The target is a bacterial HEPN domain-containing protein: MDIQKVKNYWLEEAEDDLRVMYHLFESRDYSYALFFGHLTAEKILKALYVVRNKEHAPYSHNLERVAVLSGIELTDDMSSQLEKISRYNIESRYPDDMREFRKLCTEEFTQNEISQIEEIFKWVRSMLI

The starting binder is a nanobody (VHH): QVQLVESGGGLVQPGGSLRLSCAASGFTFSRTAMSWVRQAPGEGFEWVSSIRSVGYTDDGDSAKGRFTTSRDDAKNTLYLQMSNLQPEDTGVYYCATTKGAKSLSGLESWGQGTQVTVSS

This is the structural model for those sequences.
């Protein structure tokens, strides 16, 4: 397996989803912006997993688990942030849950969450060397 | 209190280059999206470019292919590298904090500006 090629796949996918997150925020599609923000975080953590473990990333959508498996020692604060962001995976939500999630996703809430996703992205990217 | 101080403007010939700097203080620069805007004499403000905390940039039509926006979080400094400057690029260049991208509407704090003059 070509480790750098597989890592670059995940990193480029993460960067593409980051761009989509910004476009959705600009369109006021806030819940979908956070869904892509969750995908961004998941994929960059999987890029780190591949570099650290020299194998294909797991099928997990649990950001906290992927971070730990990648050798990251999480503080309680980082663990709580990753758990929260994992919940933005809207593909697993029922329609009633989707309506409640959309109400939560105001512009201010979404902007704050995007800032947290950006911090995670920068932090994990710095570990990819 | 937010402070933004632009520098690096000056007089250049058409086709020339300048590098603008924006020194930031009074806020967490590394977590803040930034924009460059400009104002030509007698005209309104034009959005030039924006850069997110992660380094993702959006360029306005005037910037594409000629200007590069970058940031150095260790130095709390925003940069605009301008190349192939033309007389229509003459104006005052401002850096600003922003909560959005690709527009003037999200701009919050502004610097005092630095003059760029491209002589014909």

Residues are numbered sequentially along each chain, without an antibody numbering scheme. The site is mostly helical. In the binder's CDR2, Val54 lies against target Leu18, Glu118, Phe121 and Lys122, while Arg52 and Tyr56 rest on target Tyr22. Around them, binder Arg31, Asp73 and Lys102 form salt bridges with target Glu119, Lys122 and Glu26, respectively.

Every structure and outcome here is computed, and none has been confirmed by experiment. Each step mutates the parent, meaning the best binder so far, and its mutations are dropped unless the variant becomes the new parent.

## Step 1

Q: Arg52 rests on target Tyr22, and Val54 on target Leu18, Glu118, Phe121 and Lys122. Would you expect R52Y+V54T to loosen the binder's hold?

A: Yes, it is predicted to loosen greatly. No reliable binding arrangement emerges, so there are no new contacts to explain why.

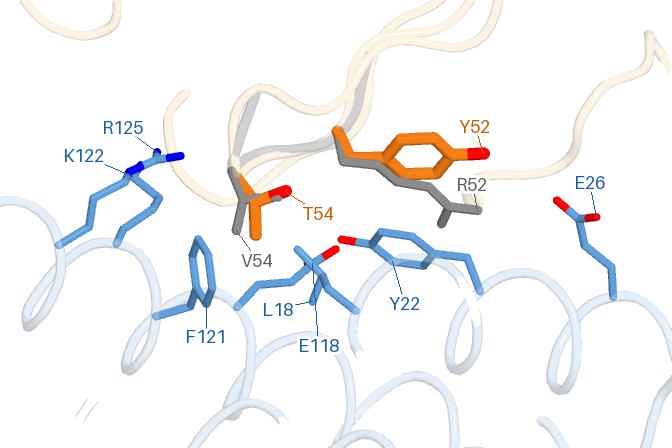
V54T and R52Y overlaid on the parent's pose near target Leu18, Tyr22 and Phe121, with old side chains gray, new ones orange and target residues blue. Here and below, any dashes link polar atoms that lie close in one sampled model; a bond that most other predictions lack is treated as absent in the text.

## Step 2

Q: Arg31 pairs with target Glu119, and Arg52 leans on target Tyr22. Should R31K+R52Y go into affinity maturation?

A: It is optional; predicted binding is about the same, and the parent stays. Lys31 and Tyr52 keep the packing. Salt bridges from binder positions 31, 73 and 102 disappear, while Val54 gains contact with target Tyr22. Those bridges may contribute little here, or the extra packing may compensate.

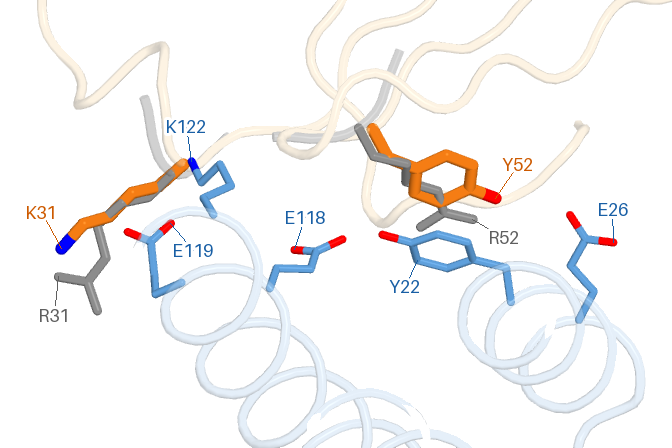
R52Y and R31K beside target Tyr22, Glu26 and Glu119.

## Step 3

Q: Val54 sits among target Leu18, Glu118, Phe121 and Lys122, while Gly100 in CDR3 has no steady partner. What does V54T+G100R do to the interaction?

A: It tightens the modelled interaction, and this becomes the parent. Thr54, about valine's size, keeps most of the packing and adds a hydrogen bond to target Tyr22. Arg100 forms salt bridges with target Glu26 and Glu107, and hydrogen-bonds to target Tyr30 and the backbone of Phe25 and Glu26. These additions plausibly outweigh its closeness to the target's positive Arg28 and the loss of binder Asp73's bridge, though the credit cannot be divided.

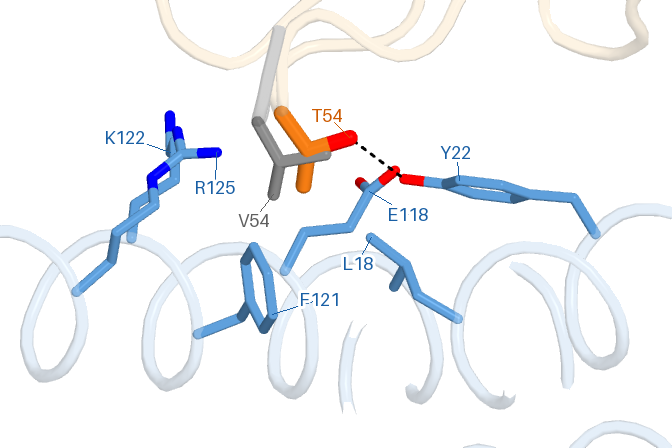
V54T among target Leu18, Tyr22, Glu118 and Phe121.

## Step 4

Q: Arg31 bridges to target Glu119, and Arg100 to target Glu26 and Glu107. Is R31A+R100F expected to enhance or reduce affinity?

A: It is expected to reduce it sharply. The binder has no dependable placement. Both replacements remove a positive charge facing glutamate, a likely cost on this acidic surface.

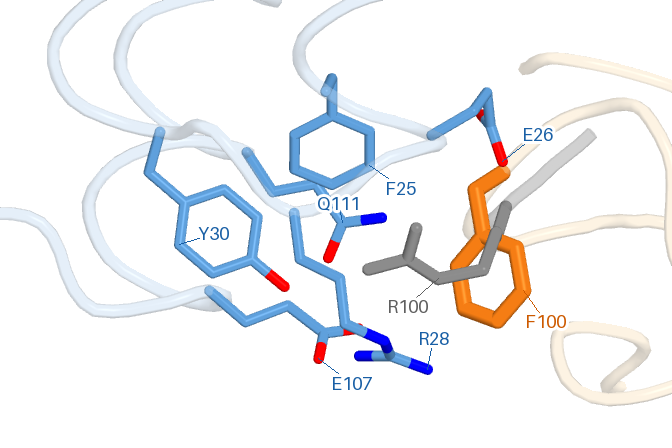
R100F overlaid on the parent's pose near target Phe25, Glu26 and Glu107.

## Step 5

Q: Ser53 hydrogen-bonds to target Glu118; Thr54 contacts target Leu18 and Phe121 and bonds to Tyr22. Would you expect S53N+T54A to loosen the hold?

A: Yes, considerably, according to the prediction. Asn53 keeps the bond to Glu118, but Ala54 reaches neither Leu18 nor Tyr22. Binder Arg31 loses its salt bridge as Asp73 regains one. Alanine may be too small for this spot, although asparagine could share the blame.

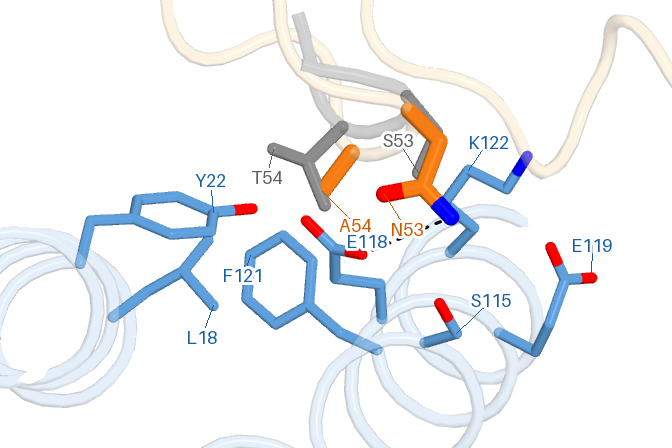
T54A and S53N near target Leu18, Tyr22, Glu118 and Phe121.

## Step 6

Q: In this parent, Arg52 touches target Tyr22 and bridges to Glu26, while Lys99 packs against target Gln111 and bonds to it through the backbone. Should R52Y+K99R go into maturation?

A: No; it seems to undermine predicted binding badly, leaving no trustworthy complex. Tyrosine was tolerated in step 2, so suspicion falls on the bulkier Arg99 or on losing the bridge Arg52 now makes.

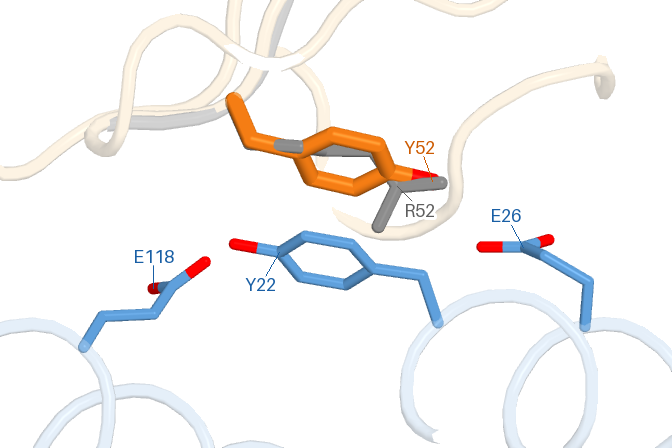
R52Y overlaid on the parent's pose beside target Tyr22 and Glu26.

## Step 7

Q: Arg31 and Arg52 pair with target Glu119 and Glu26, respectively. What does R31G+R52F do to the interaction?

A: It greatly loosens the predicted interaction, and the binder's position becomes uncertain. Glycine has no side chain and phenylalanine no polar group, so both glutamates presumably lose a partner.

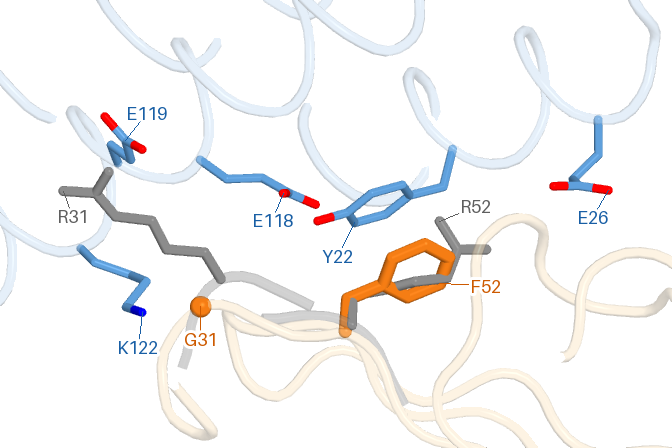
R52F and R31G near target Tyr22, Glu26 and Glu119.

## Step 8

Q: Arg31 lies against target Glu119, and Lys99 against target Gln111. Is R31I+K99Q expected to enhance or reduce affinity?

A: A large reduction is expected, with no credible docking. Again two positive charges go at once. Only lysine has been tolerated in place of Arg31, hinting that charge matters there even without a close salt bridge.

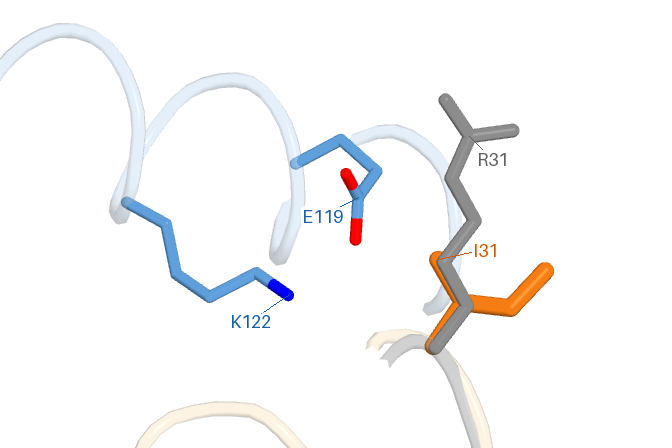
R31I overlaid on the parent's pose near target Glu119 and Lys122.

## Step 9

Q: Arg52 contacts target Tyr22 and Glu26, while Asp58 only grazes target His23. Would you expect R52Y+D58R to loosen the hold?

A: No, the predicted hold tightens, and this becomes the parent. Tyr52 stays on Tyr22 and hydrogen-bonds to Glu26. Arg58 packs against and bonds to His23, and forms a salt bridge with Glu26, although binder Lys99 and Arg100 lose hydrogen bonds involving backbone atoms. Asp58 began near the like-charged Glu26, so reversing its charge probably helps, and may free position 52 to be aromatic.

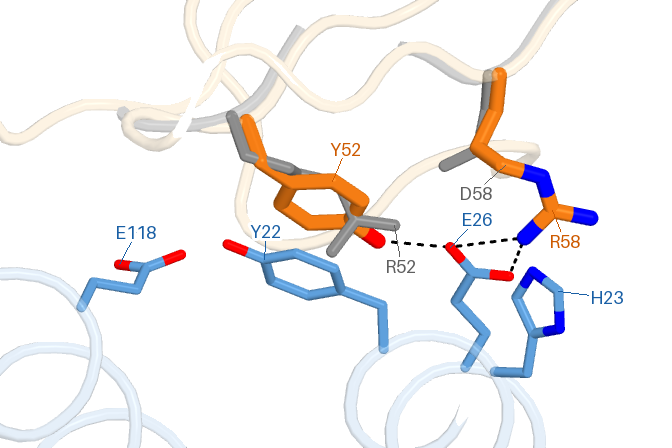
R52Y and D58R beside target Tyr22, His23 and Glu26.

## Step 10

Q: Ser30's backbone bonds to target Lys122, and Tyr52 engages target Tyr22 and Glu26. Should S30G+Y52S go into maturation?

A: No; predicted binding suffers heavily, and no convincing arrangement appears. Serine keeps a hydroxyl but probably cannot reach as far as tyrosine, while glycine may make CDR1 more flexible.

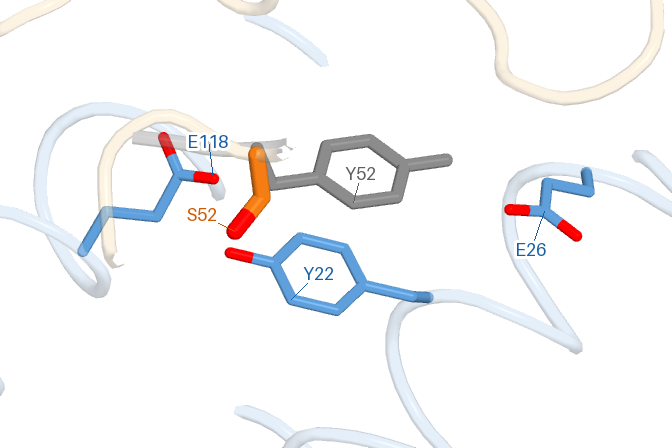
Y52S overlaid on the parent's pose near target Tyr22 and Glu26.

## Step 11

Q: Ser53 bonds to target Glu118; Thr54 touches target Phe121, bonds to Tyr22 and, through its backbone, to Arg125. What does S53K+T54I do to the interaction?

A: It loosens the computed interaction markedly. Lys53 gains salt bridges with target Glu118 and Glu119 and bonds to target Ser115. But Ile54 loses Phe121 and both hydrogen bonds, and binder Ser30 and Arg31 also lose contacts. The larger side chains may unseat the loops, a cost that new salt bridges do not repay.

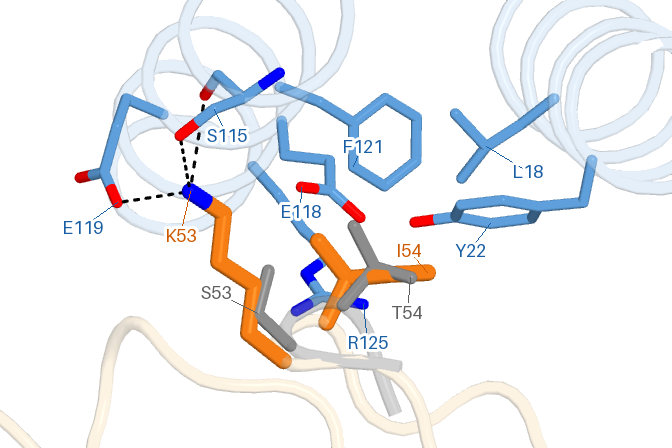
T54I and S53K near target Tyr22, Ser115, Glu118, Glu119 and Phe121.

## Step 12

Q: Tyr52 engages target Tyr22 and Glu26, while Lys102 now just brushes Glu26. Is Y52V+K102A expected to enhance or reduce affinity?

A: It is expected to reduce it substantially. Val52 still touches Tyr22 but cannot hydrogen-bond to Glu26, and Ala102 remains marginal. Losing tyrosine's ring and hydroxyl is the likelier cause, though lysine's charge could matter at a distance.

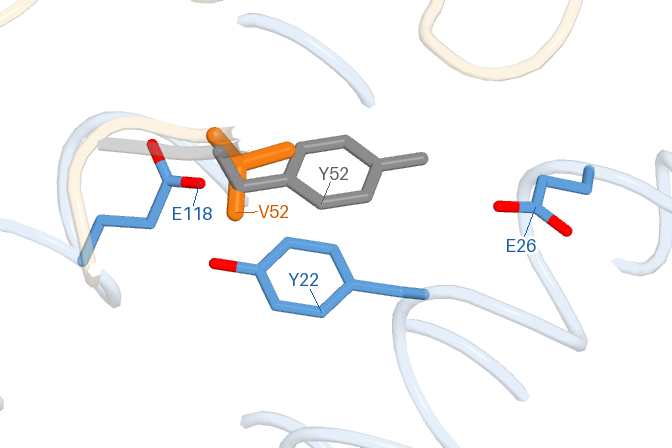
Y52V beside target Tyr22 and Glu26.

## Step 13

Q: Tyr52 and Arg58 both hold target Glu26, and also touch target Tyr22 and His23, respectively. Would you expect Y52M+R58H to loosen the hold?

A: Yes, a severe loosening is predicted, without a believable complex. Methionine lacks a hydroxyl, and histidine is shorter than arginine and mostly neutral, so Glu26 probably loses two partners.

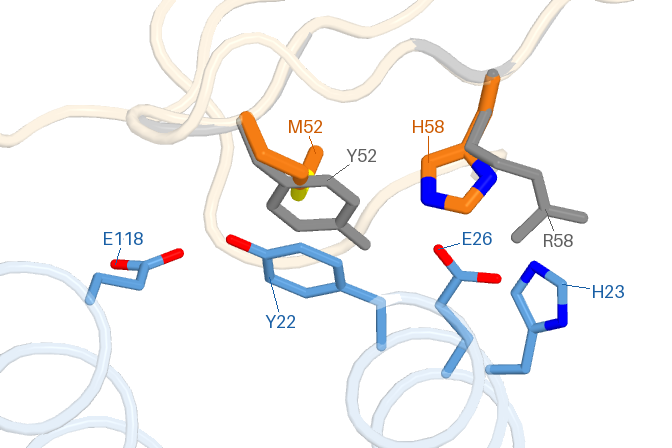
Y52M and R58H overlaid on the parent's pose near target Tyr22, His23 and Glu26.

## Step 14

Q: Neither Ala33 in the binder's CDR1 nor Leu107 in its CDR3 steadily touches the target. Should A33L+L107I go into maturation?

A: Yes; it seems to boost predicted binding, and this becomes the parent. Neither new residue makes steady target contact either. Binder Arg100 regains its bonds to the backbone of target Phe25 and Glu26, while giving up packing on Glu26. Better internal support for the loops is possible, but the contacts do not establish the cause.

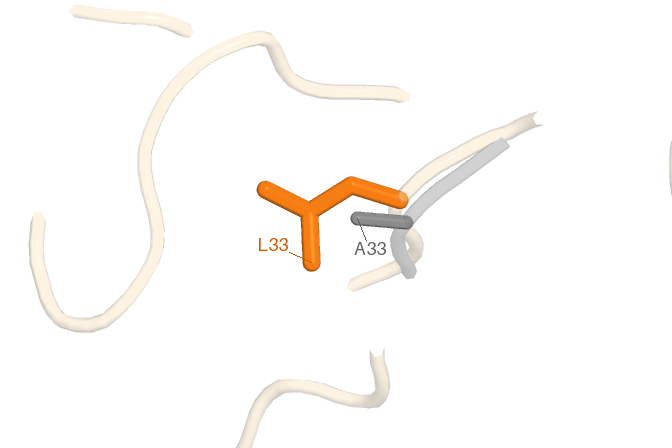
A33L, with no target residue close enough to be drawn.

## Step 15

Q: Tyr52 and Tyr56 both rest on target Tyr22; Tyr56 also touches target Arg19 and bonds to His23. What does Y52M+Y56L do to the interaction?

A: It loosens the modelled interaction drastically, leaving the placement unresolved. Both replacements are hydrophobic, which suggests that this patch also needs the tyrosines' flat rings or hydroxyls.

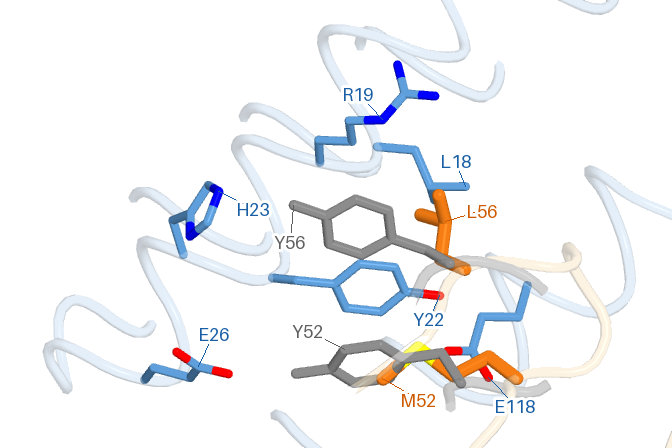
Y56L and Y52M near target Arg19, Tyr22, His23 and Glu26.

## Step 16

Q: The same two tyrosines cover target Tyr22 and bond to target Glu26 and His23. Is Y52R+Y56K expected to enhance or reduce affinity?

A: A steep reduction is expected, with no reliable structure of the pair. Arg52 served in earlier parents, so Lys56 beside the target's positive Arg19 is a suspect. So is crowding more positive charge near binder Arg58.

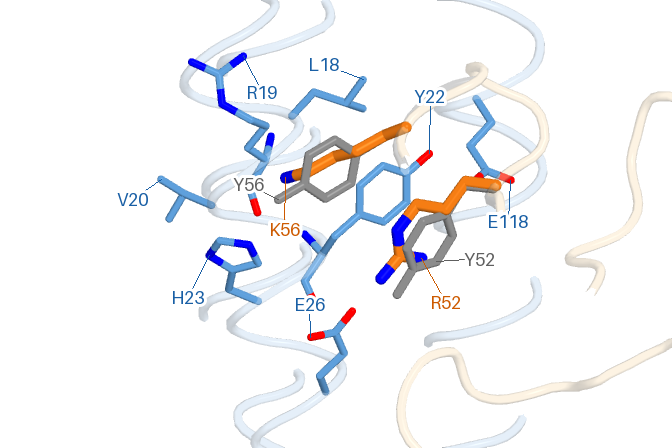
Y56K and Y52R overlaid on the parent's pose near target Arg19, Tyr22 and Glu26.

## Step 17

Q: Ser30's backbone bonds to target Lys122. Arg100 bonds to the target's backbone and bridges to Glu107, but lies against the like-charged Arg28. Would you expect S30A+R100E to loosen the hold?

A: Yes, the predicted hold loosens. Ala30 keeps the backbone bond. Glu100 pairs with Arg28 but gives up arginine's other contacts, so relieving one repulsion apparently does not make up for them.

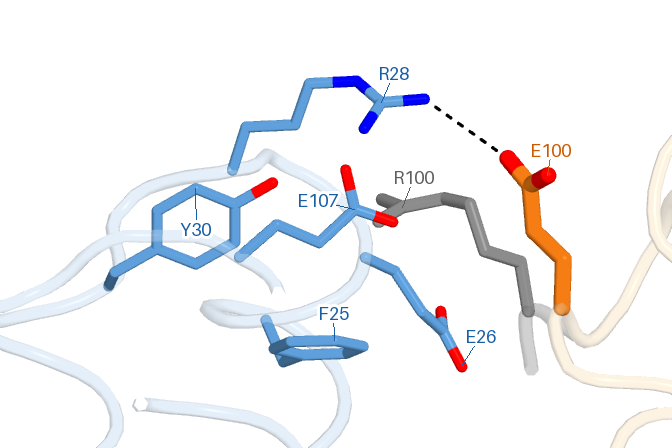
R100E among target Phe25, Glu26, Arg28 and Glu107.

## Step 18

Q: Thr54 hydrogen-bonds to target Tyr22, while Arg58 lies on target His23 and bridges to Glu26. Should T54V+R58F go into maturation?

A: No; it seems to undermine predicted binding strongly. Val54 and Phe58 both pack broadly, but the Tyr22 hydrogen bond and position 58's salt bridge are gone. Binder Arg100 picks up a bridge to Glu26, yet the extra packing seems a poor substitute for those polar contacts.

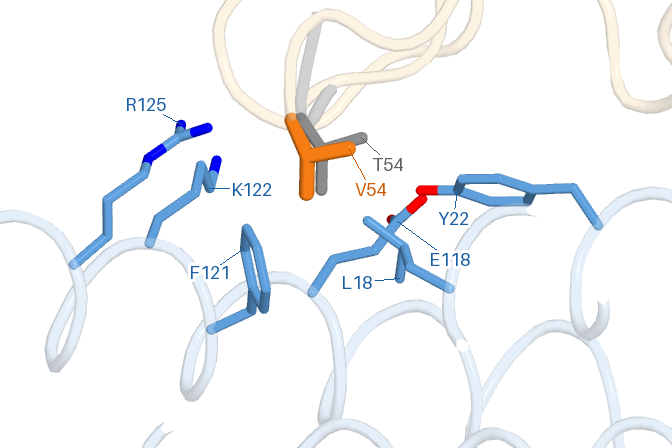
T54V among target Leu18, Tyr22, Glu118 and Phe121.

## What this target wants

The best design comes from step 14. It carries A33L+R52Y+V54T+D58R+G100R+L107I, has a confidently modelled interface and is predicted to bind far better than the start.

Its sequence is: QVQLVESGGGLVQPGGSLRLSCAASGFTFSRTLMSWVRQAPGEGFEWVSSIYSTGYTRDGDSAKGRFTTSRDDAKNTLYLQMSNLQPEDTGVYYCATTKRAKSLSGIESWGQGTQVTVSS

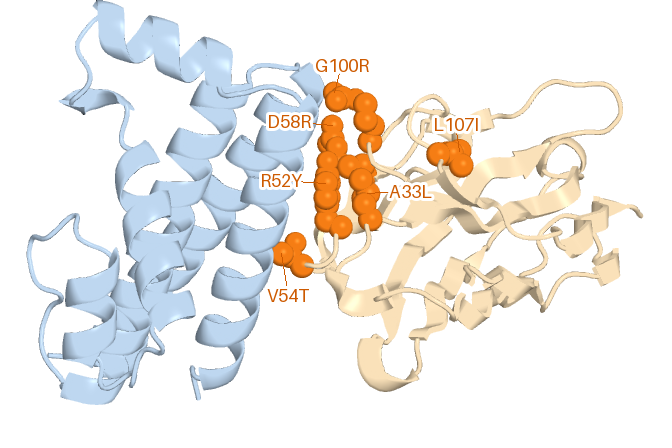
The whole final complex, with the target pale blue, the binder pale orange and side chains that differ from the start as orange spheres.

Because mutations came in pairs, each single-position preference is an inference. The predictions favor a CDR2 that combines packing with hydrogen bonds. Tyrosines at 52 and 56 cover target Tyr22 and bond to Glu26 and His23. A small serine at 53 meets target Glu118, and threonine at 54 fits against target Leu18 and Phe121 while bonding to Tyr22. Context matters: Tyr52 and Thr54 fare badly together in step 1, yet both belong to the best design, which also has Arg58 and Arg100.

Around that core, the predictions favor long, positive side chains facing glutamates: binder Arg31 at target Glu119, Arg58 at Glu26 and Arg100 at Glu107. They also favor keeping binder Lys99 by target Gln111, and the Leu33 and Ile107 pair, which appears to help indirectly.

They disfavor stripping those charges, putting small or purely hydrophobic residues at 52, replacing both tyrosines, enlarging 53 and 54 together, and trading well-placed polar contacts for packing alone.